Fitting a minibinder to a heavy metal transporter

A helix that displays valine, leucine and alanine beside lysine and serine poses a mixed chemical problem. A partner has to cover the greasy side chains closely enough to displace water, without stranding the polar groups next to them. Our target, a heavy metal transporter from Bacteroidota (possibly a single domain of it), offers such a site.

Target sequence: MKTIQVENLKCGGCANTIKKALLSFEGINAVEINVDSSEVIIDTDNEQLLSDVKKKLSSLGYPEIGENNTVLKKAKSYVSCAVGRI

The starting minibinder, 94 residues long: HLSKKERKRIAMKIVHRRIVNVLRKEMGEEAKDFVEHLANAIWKALDQLEEKSIINPEDRLIDLAREMARKFKAGDDDGFMDVLKEFMDVLLAQ

Modelled complex:
């Protein structure tokens, strides 16, 4: 089991989206989401998939804590929210 | 004689280019997607203004763009977000 701690993981709806996206990967046996601890927990025998999984999480808006450019994803979300109020 | 719409669009292009060129130059390649996202937001905000008002935020926004880039390059994520929030406040308060 491998654990990835992510940002922006807020609620059960987010958890379902992540589960669905990650279970589509061949080689992932199970996915568990802990919203309270912001953790994505993956059961896989193929650790090389973890890089692809992290990229997918980032593209969905859930970058791993400590990744490069995580502030830029937060910034993009803030700009979108602010402009949406025009 | 240029129409009212044509004068406004010219003013928008000039102000938009000046601000966005600072962001492109200062933020670097790794921030390219964010810079273009912000550039679109700036254009939309300027489009809400009357022609005479378009230049009003330019100097402050350029100063904030430079400060934002400095915070980003220094790895000061909280400072970067604080400056971005001020940038958006200035942009949208017009």
């Amino acid at each position: 089991m491998k654990t990835i701690q992510v940002e922006n993981l807020k609620c059960g709806g987010c958890a379902n989206t992540i589960k669905k996206a990650l279970l589509s990967f061949e080689g992932i046996n199970a996915v568990e989401i802990n919203v309270d601890s912001s953790e994505v927990i993956i059961d896989t025998d193929n650790e090389q998939l973890l890089s692809d999984v992290k990229k997918k999480l980032s593209s969905l808006g859930y970058p791993e804590i400590g990744e490069n450019n995580t502030v830029l994803k937060k910034a993009k979300s803030y700009v979108s929210c602010a402009v949406g109020r025009i | 004689h240029l129409s009212k719409k044509e004068r406004k669009r010219i003013a928008m292009k000039i102000v938009h280019r000046r601000i966005v060129n600072v962001l492109r130059k200062e933020m670097g390649e790794e921030a390219k997607d964010f810079v273009e996202h912000l550039a679109n937001a700036i254009w939309k905000a300027l489009d809400q203004l009357e022609e005479k008002s378009i230049i009003n935020p330019e100097d402050r926004l350029i100063d904030l763009a430079r400060e934002m880039a400095r915070k980003f390059k220094a790895g000061d994520d909280d400072g970067f977000m604080d400056v971005l929030k001020e940038f958006m406040d200035v942009l949208l308060a017009q």

The binder lays its second and fourth helices against the target's C-terminal stretch, from Val71 to Ile86. Each round makes one or more substitutions in the incumbent, the best binder so far, and is judged against it. All structures and binding effects here are computed, not measured, and may be mistaken.

Round 1 tries p.Ala41Ile/p.Ala45Leu, and predicted affinity decreases relative to the incumbent. On the binder's second helix, Ile41 reaches the target's Val79 as well as Val83, while Leu45 only grazes Ile86, as alanine did. Meanwhile, binder His37 loses its hydrogen bond to the target backbone, and binder Gln48 leaves Ile86. The added bulk may unseat these neighbours.

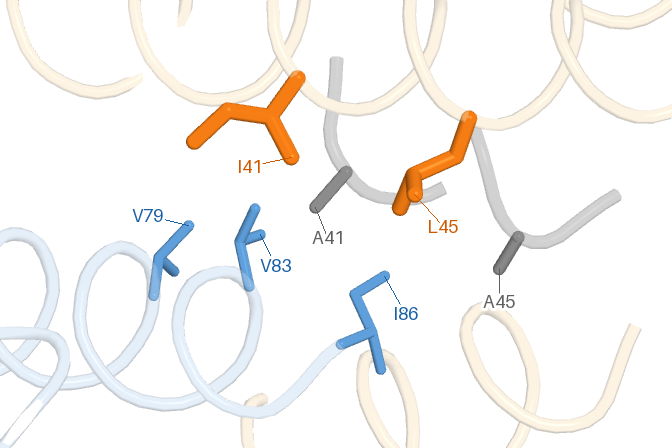
The p.Ala41Ile/p.Ala45Leu pair, with old side chains in gray, new ones in orange, and target Val79, Val83 and Ile86 in blue. Each close-up shows one of several predicted models, with close polar atoms joined by dashes; the discussion ignores those that don't recur across predictions.

For p.Phe80Trp in round 2, the model expects binding to rise. This fourth-helix position rests on the target's Val71, Leu72 and Ala75 with either ring, but the broader indole plausibly covers the hydrophobic patch better. Binder His37 also gains target Leu60, although the binder's Ala31, Ala41 and Phe72 give up some packing. The Trp80 design becomes the incumbent.

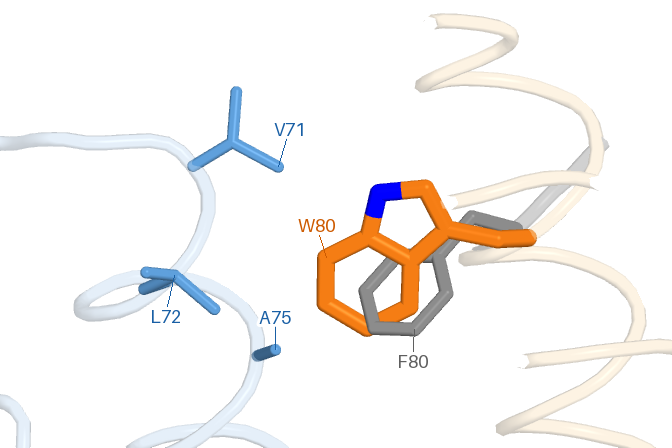
Here p.Phe80Trp faces target Val71, Leu72 and Ala75, with the old binder laid onto the new pose.

In round 3, p.His37Tyr/p.Leu38Trp/p.Gln48Leu is predicted to be a strongly affinity-reducing change. Along the second helix, Trp38 still meets target Val79 and Leu48 still meets Ile86. Tyr37 preserves histidine's hydrogen bond to target Ser80 but loses the one to the backbone of Lys76. That loss could matter, as could crowding from the larger rings.

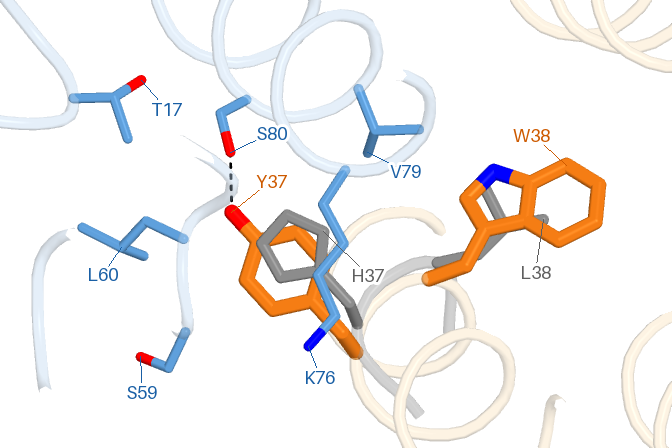
The p.His37Tyr and p.Leu38Trp substitutions near target Leu60, Lys76, Val79 and Ser80.

Round 4 brings p.Phe34His, and modelled engagement with the target fades sharply. Phe34, on the second helix, lies against the target's Leu72, Ala75 and Lys76. The variant cannot be placed reliably, so its contacts are unknown, but a polar imidazole is probably costly to bury on this largely nonpolar surface.

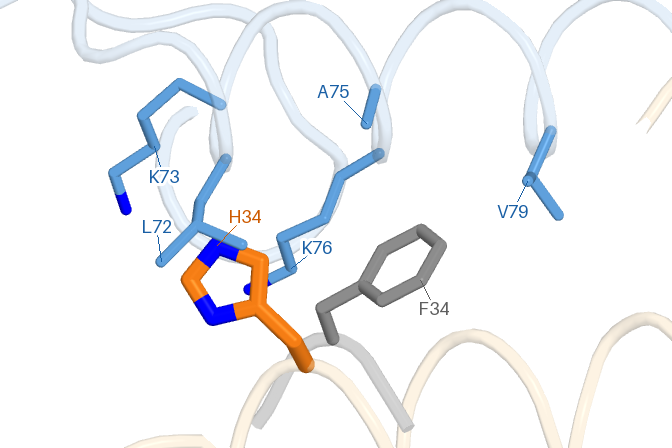
The p.Phe34His variant laid onto the earlier pose, beside target Leu72, Ala75 and Lys76.

In round 5, the predicted effect of p.Phe34Tyr/p.Trp80Val on binding is negative. Tyr34 keeps the partners phenylalanine had, whereas Val80 holds only target Val71 and lets go of Leu72 and Ala75. Uncovering that patch would fit the lesson of round 2, though the new hydroxyl may also carry a cost.

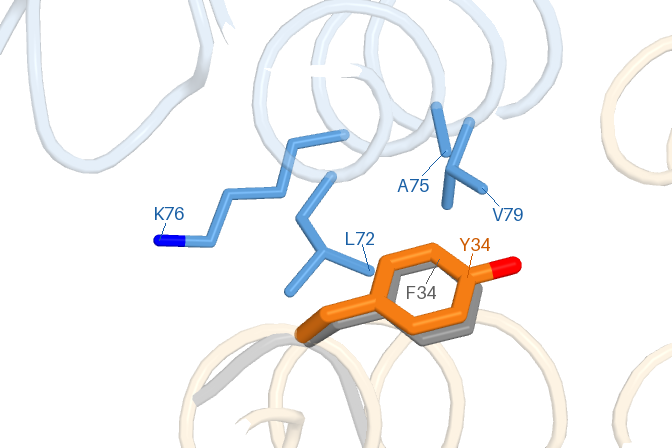
A view of p.Phe34Tyr with target Leu72, Ala75, Lys76 and Val79.

For round 6, p.Phe34Met/p.Met88Leu, binding is expected to rise. Flexible, nonpolar Met34 covers the target's Leu72, Ala75 and Lys76 without needing a ring. On the fourth helix, Leu88 retains target Tyr78 and Val79 and adds Ala82. Nearby, binder Met81 gains Val71 and Tyr78, and binder Lys85 forms a hydrogen bond to Tyr78. Either substitution could be responsible, and both pass into the new incumbent.

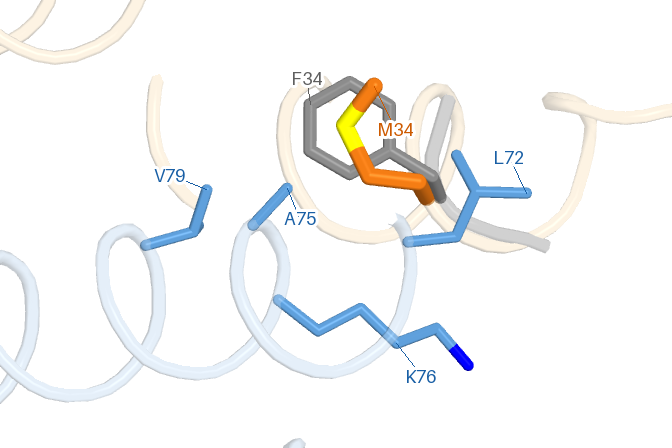
The p.Phe34Met substitution against target Leu72, Ala75, Lys76 and Val79.

Following p.Ala31Gly/p.His37Leu/p.Leu38Ile in round 7, computed affinity decreases steeply. Gly31 loses a faint touch on target Leu72, and Ile38 stays on Val79. Leu37 still leans on the target's Lys76 and Val79, but it misses Leu60 and its side chain cannot form hydrogen bonds. Leaving histidine's polar partners unserved is a plausible cause.

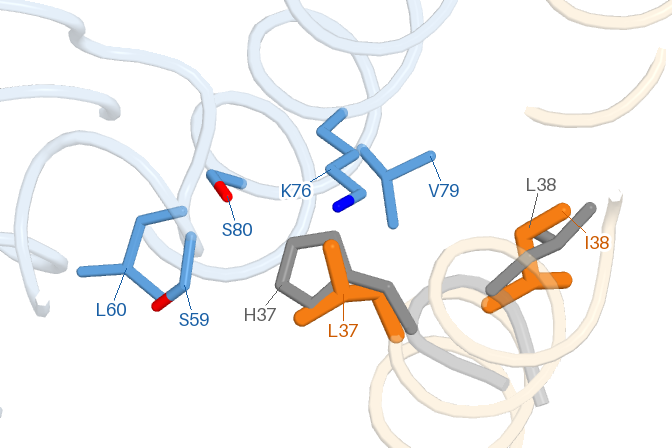
The p.His37Leu and p.Leu38Ile substitutions beside target Leu60, Lys76, Val79 and Ser80.

Round 8's p.Asn56Arg is predicted to be a roughly affinity-neutral change. The position lies on the binder's third helix, where neither side chain makes lasting contact with the target. The incumbent keeps Asn56.

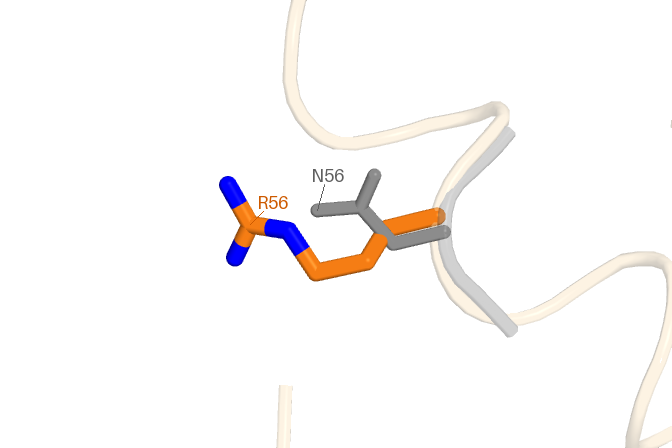
The p.Asn56Arg site, with no target residue near enough to draw.

With p.Gln48Phe/p.Lys85Tyr in round 9, predicted engagement weakens greatly. In the incumbent, Gln48 rests on target Ile86, while Lys85 lies along target Tyr78 and hydrogen-bonds to it. Rigid rings may be poor stand-ins for these flexible, polar-tipped chains, but the variant yields no dependable arrangement in which to check.

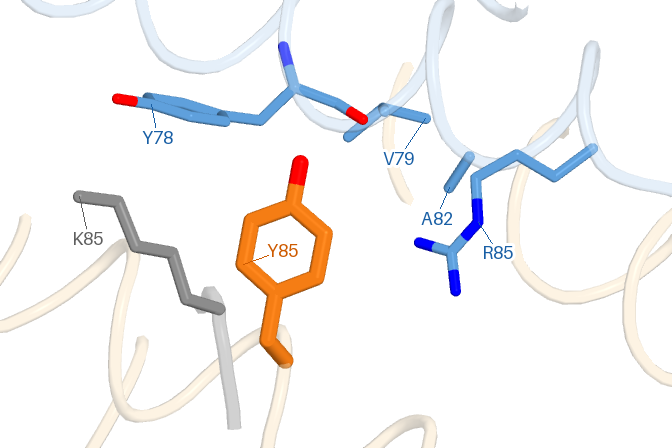
The p.Lys85Tyr substitution laid onto the earlier pose, near target Tyr78, Val79, Ala82 and Arg85.

In round 10, the computed effect of p.His37Thr/p.Asp77Phe/p.Lys85Val on binding is strongly negative. The variant replaces the binder's hydrogen-bonding His37 and Lys85, along with the fourth-helix aspartate that touches target Val71. Its position on the target is uncertain, and the damage cannot be divided among the substitutions.

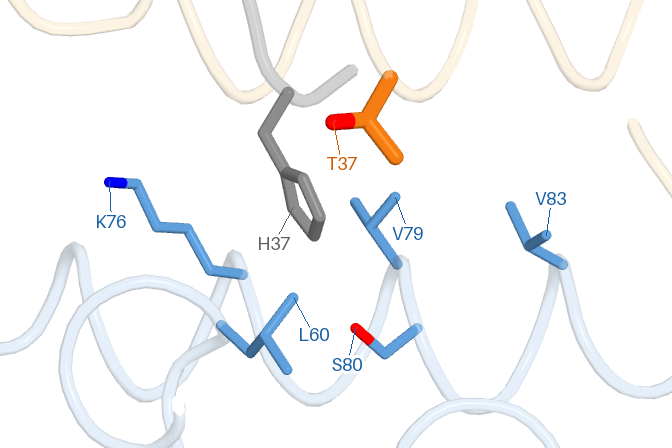
A view of p.His37Thr with target Leu60, Lys76, Val79, Ser80 and Val83.

Round 11 tries p.Asp33Glu/p.Ala41Tyr/p.Leu92Trp, and predicted affinity drops far below the incumbent's. Glu33 gains a salt bridge to target Lys76, and Tyr41 spreads over Val79, Ala82, Val83 and Ile86. However, Trp92 trades the target's Ala82 and Ile86 for Arg85, and the binder's His37, Leu84 and Leu88 all lose some packing. Attractive new contacts apparently fail to repay the disturbance to the existing fit.

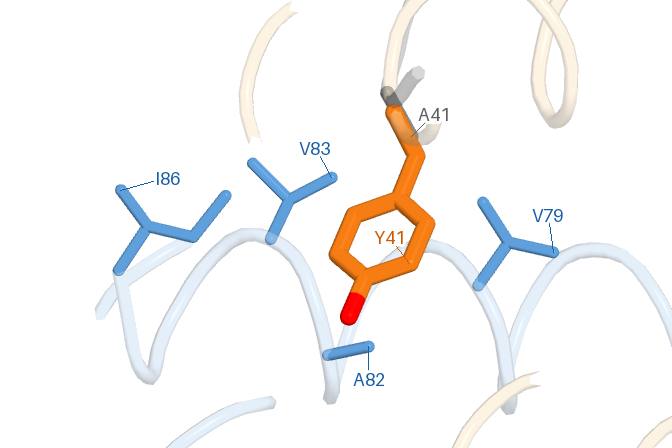
The p.Ala41Tyr substitution facing target Val79, Ala82, Val83 and Ile86.

For p.Phe72Val/p.Asp77Glu in round 12, the model expects binding to fall a long way. On the binder's third helix, Val72 loses phenylalanine's light touch on target Leu72, while Glu77 stays against target Val71. Binder Met34 also slips off Leu72, and binder His37 off Leu60. The local changes hardly explain so large a drop, which may reflect a wider shift in seating.

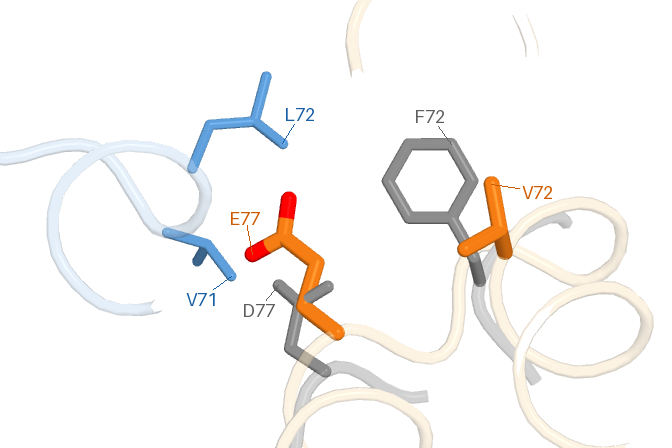
The p.Phe72Val/p.Asp77Glu pair beside target Val71 and Leu72.

In round 13, the p.Arg66Tyr variant's modelled engagement remains about steady. Neither arginine nor tyrosine settles against the target from this third-helix position, so the new ring has nothing there to cover. The incumbent stands.

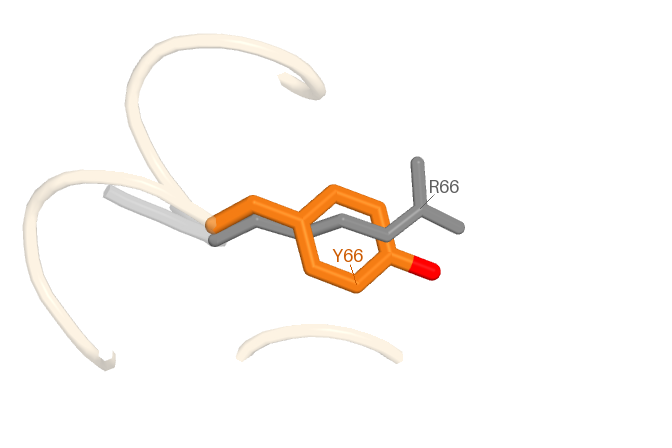
The p.Arg66Tyr site, with no target residue within drawing range.

The predicted effect of round 14, p.Met34Val/p.Met81Ala/p.Leu92Tyr, on binding is severely negative. The incumbent's Met34 and Met81 together cover much of the target from Val71 to Tyr78, and its Leu92 covers Ala82 and Ile86. Shortening the methionines could leave gaps, and tyrosine could fit poorly, but no trustworthy complex emerges to distinguish these ideas.

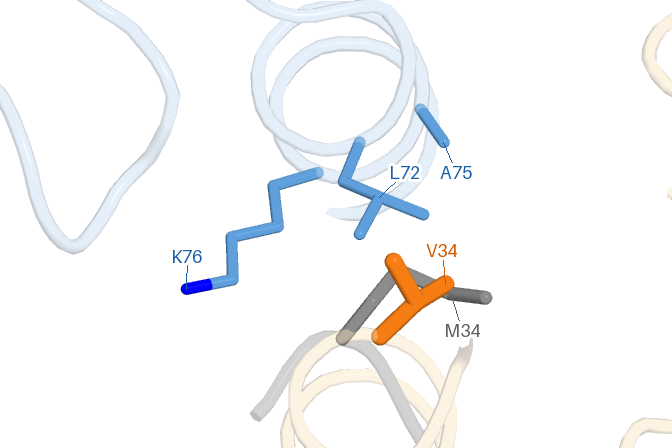
A view of p.Met34Val with target Leu72, Ala75 and Lys76.

Following p.Ala41Gly/p.Asp59Lys/p.Met81Ile in round 15, predicted affinity increases. Gly41 only brushes target Val83, and Lys59, on the third helix, has no stable target partner. Ile81 keeps the target's Val71, Ala75 and Tyr78 but drops Lys74, while binder Leu84 loses Val79. These contacts do not explain the gain, though extra room at 41 or a less flexible side chain at 81 might help. All three substitutions join the incumbent.

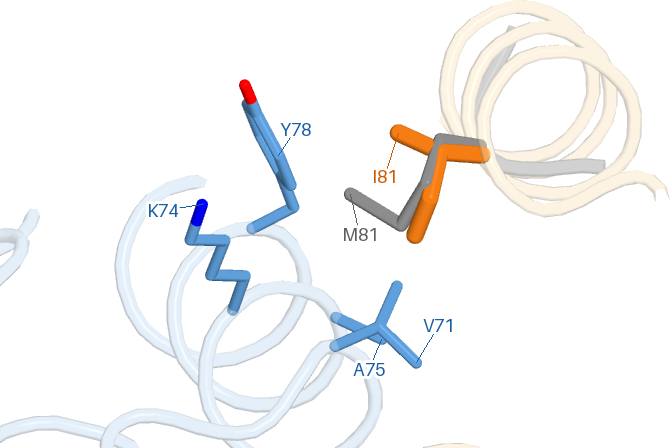
The p.Met81Ile substitution among target Val71, Lys74, Ala75 and Tyr78.

In round 16, p.His37Trp/p.Phe72Val/p.Leu92Tyr is computed to reduce affinity greatly. The variant has no convincing placement on the target. Tryptophan may be unable to copy histidine's hydrogen bonding to target Lys76 and Ser80, but each of its companion substitutions has already appeared in another poorly performing variant.

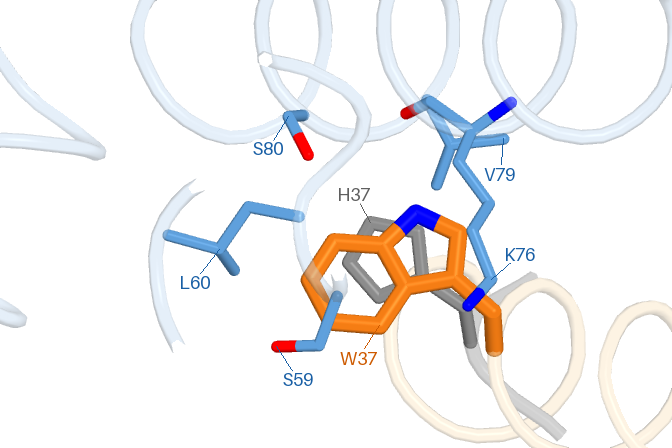
The p.His37Trp substitution laid onto the earlier pose, near target Leu60, Lys76, Val79 and Ser80.

With p.His37Ser/p.Asp77Met in round 17, engagement is expected to fade markedly. Serine can form hydrogen bonds, but is probably too short to bridge the target's Lys76 backbone and Ser80 as histidine does. Replacing the aspartate beside target Val71 may contribute too, and the modelled complex is too uncertain to say.

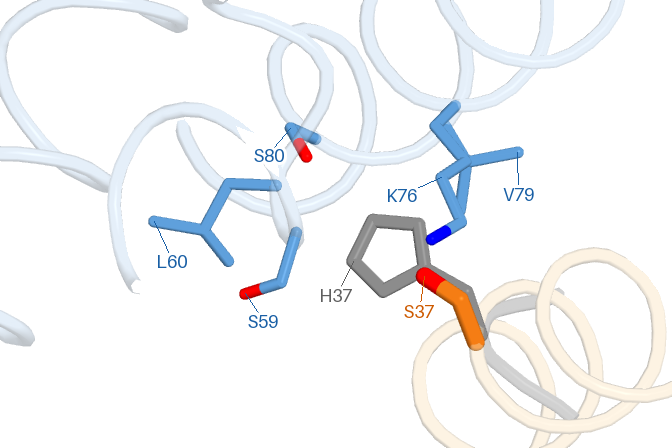
The p.His37Ser substitution overlaid on the earlier pose, with target Leu60, Lys76, Val79 and Ser80.

In round 18, the predicted effect of p.Gly41Asn on binding is strongly negative. Asn41 presses on the target's Val79 and Val83, where glycine left room. Binder Leu84 regains Val79, but the binder's Met34, Ile81 and Leu88 lose Ala75, Tyr78 and Ala82 respectively. A polar amide wedged against valines plausibly costs hydration and disturbs packing along the helix.

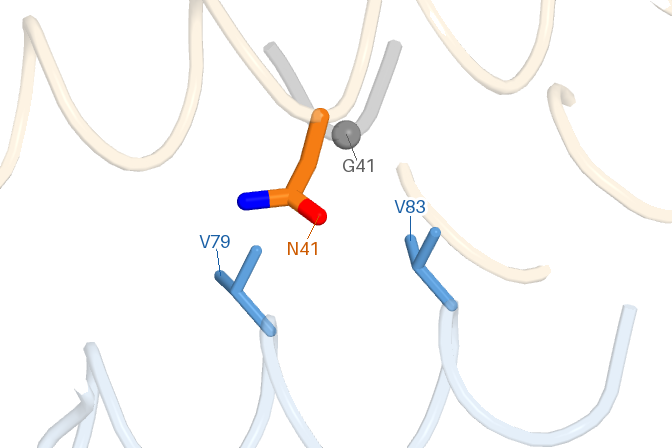
The p.Gly41Asn substitution opposite target Val79 and Val83.

The best design overall is the incumbent from round 15, which carries p.Phe34Met/p.Ala41Gly/p.Asp59Lys/p.Phe80Trp/p.Met81Ile/p.Met88Leu. It is predicted to bind far better than the start, and its interface is modelled with confidence.

Final sequence: HLSKKERKRIAMKIVHRRIVNVLRKEMGEEAKDMVEHLANGIWKALDQLEEKSIINPEKRLIDLAREMARKFKAGDDDGWIDVLKEFLDVLLAQ

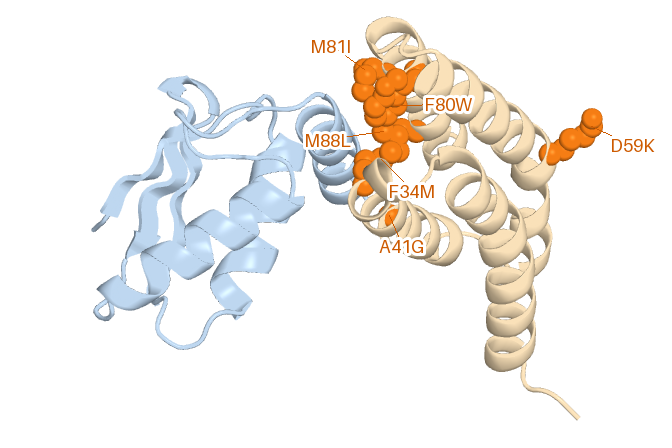
The whole final complex, with the target in pale blue, the binder in pale orange, and side chains that differ from the start as orange spheres.

For this target, the predictions favor a close hydrophobic fit along its C-terminal helix. The clearest preference is for a broad aromatic at binder position 80, where tryptophan covers the target's Val71, Leu72 and Ala75. Position 34 suits a sizeable nonpolar side chain such as methionine or phenylalanine. The binder's aliphatic Leu38, Ile81, Leu84, Leu88 and Leu92 continue that surface, with Asp77 and Gln48 at its ends. Met34, Gly41, Lys59, Ile81 and Leu88 all arrive in combinations, so their individual benefits remain unresolved.

The favored polar contacts run from binder His37 to the target's Lys76 backbone and Ser80, and from binder Lys85 to target Tyr78. Every variant lacking His37 fares much worse, although each also carries other substitutions. The predictions argue against anything larger than alanine at binder position 41, histidine at 34 and, more tentatively, a small residue at 80 or an aromatic at 92. Substitutions away from the interface, at 56 and 66, make little difference, and added contacts are a poor bargain when they loosen the packing already in place.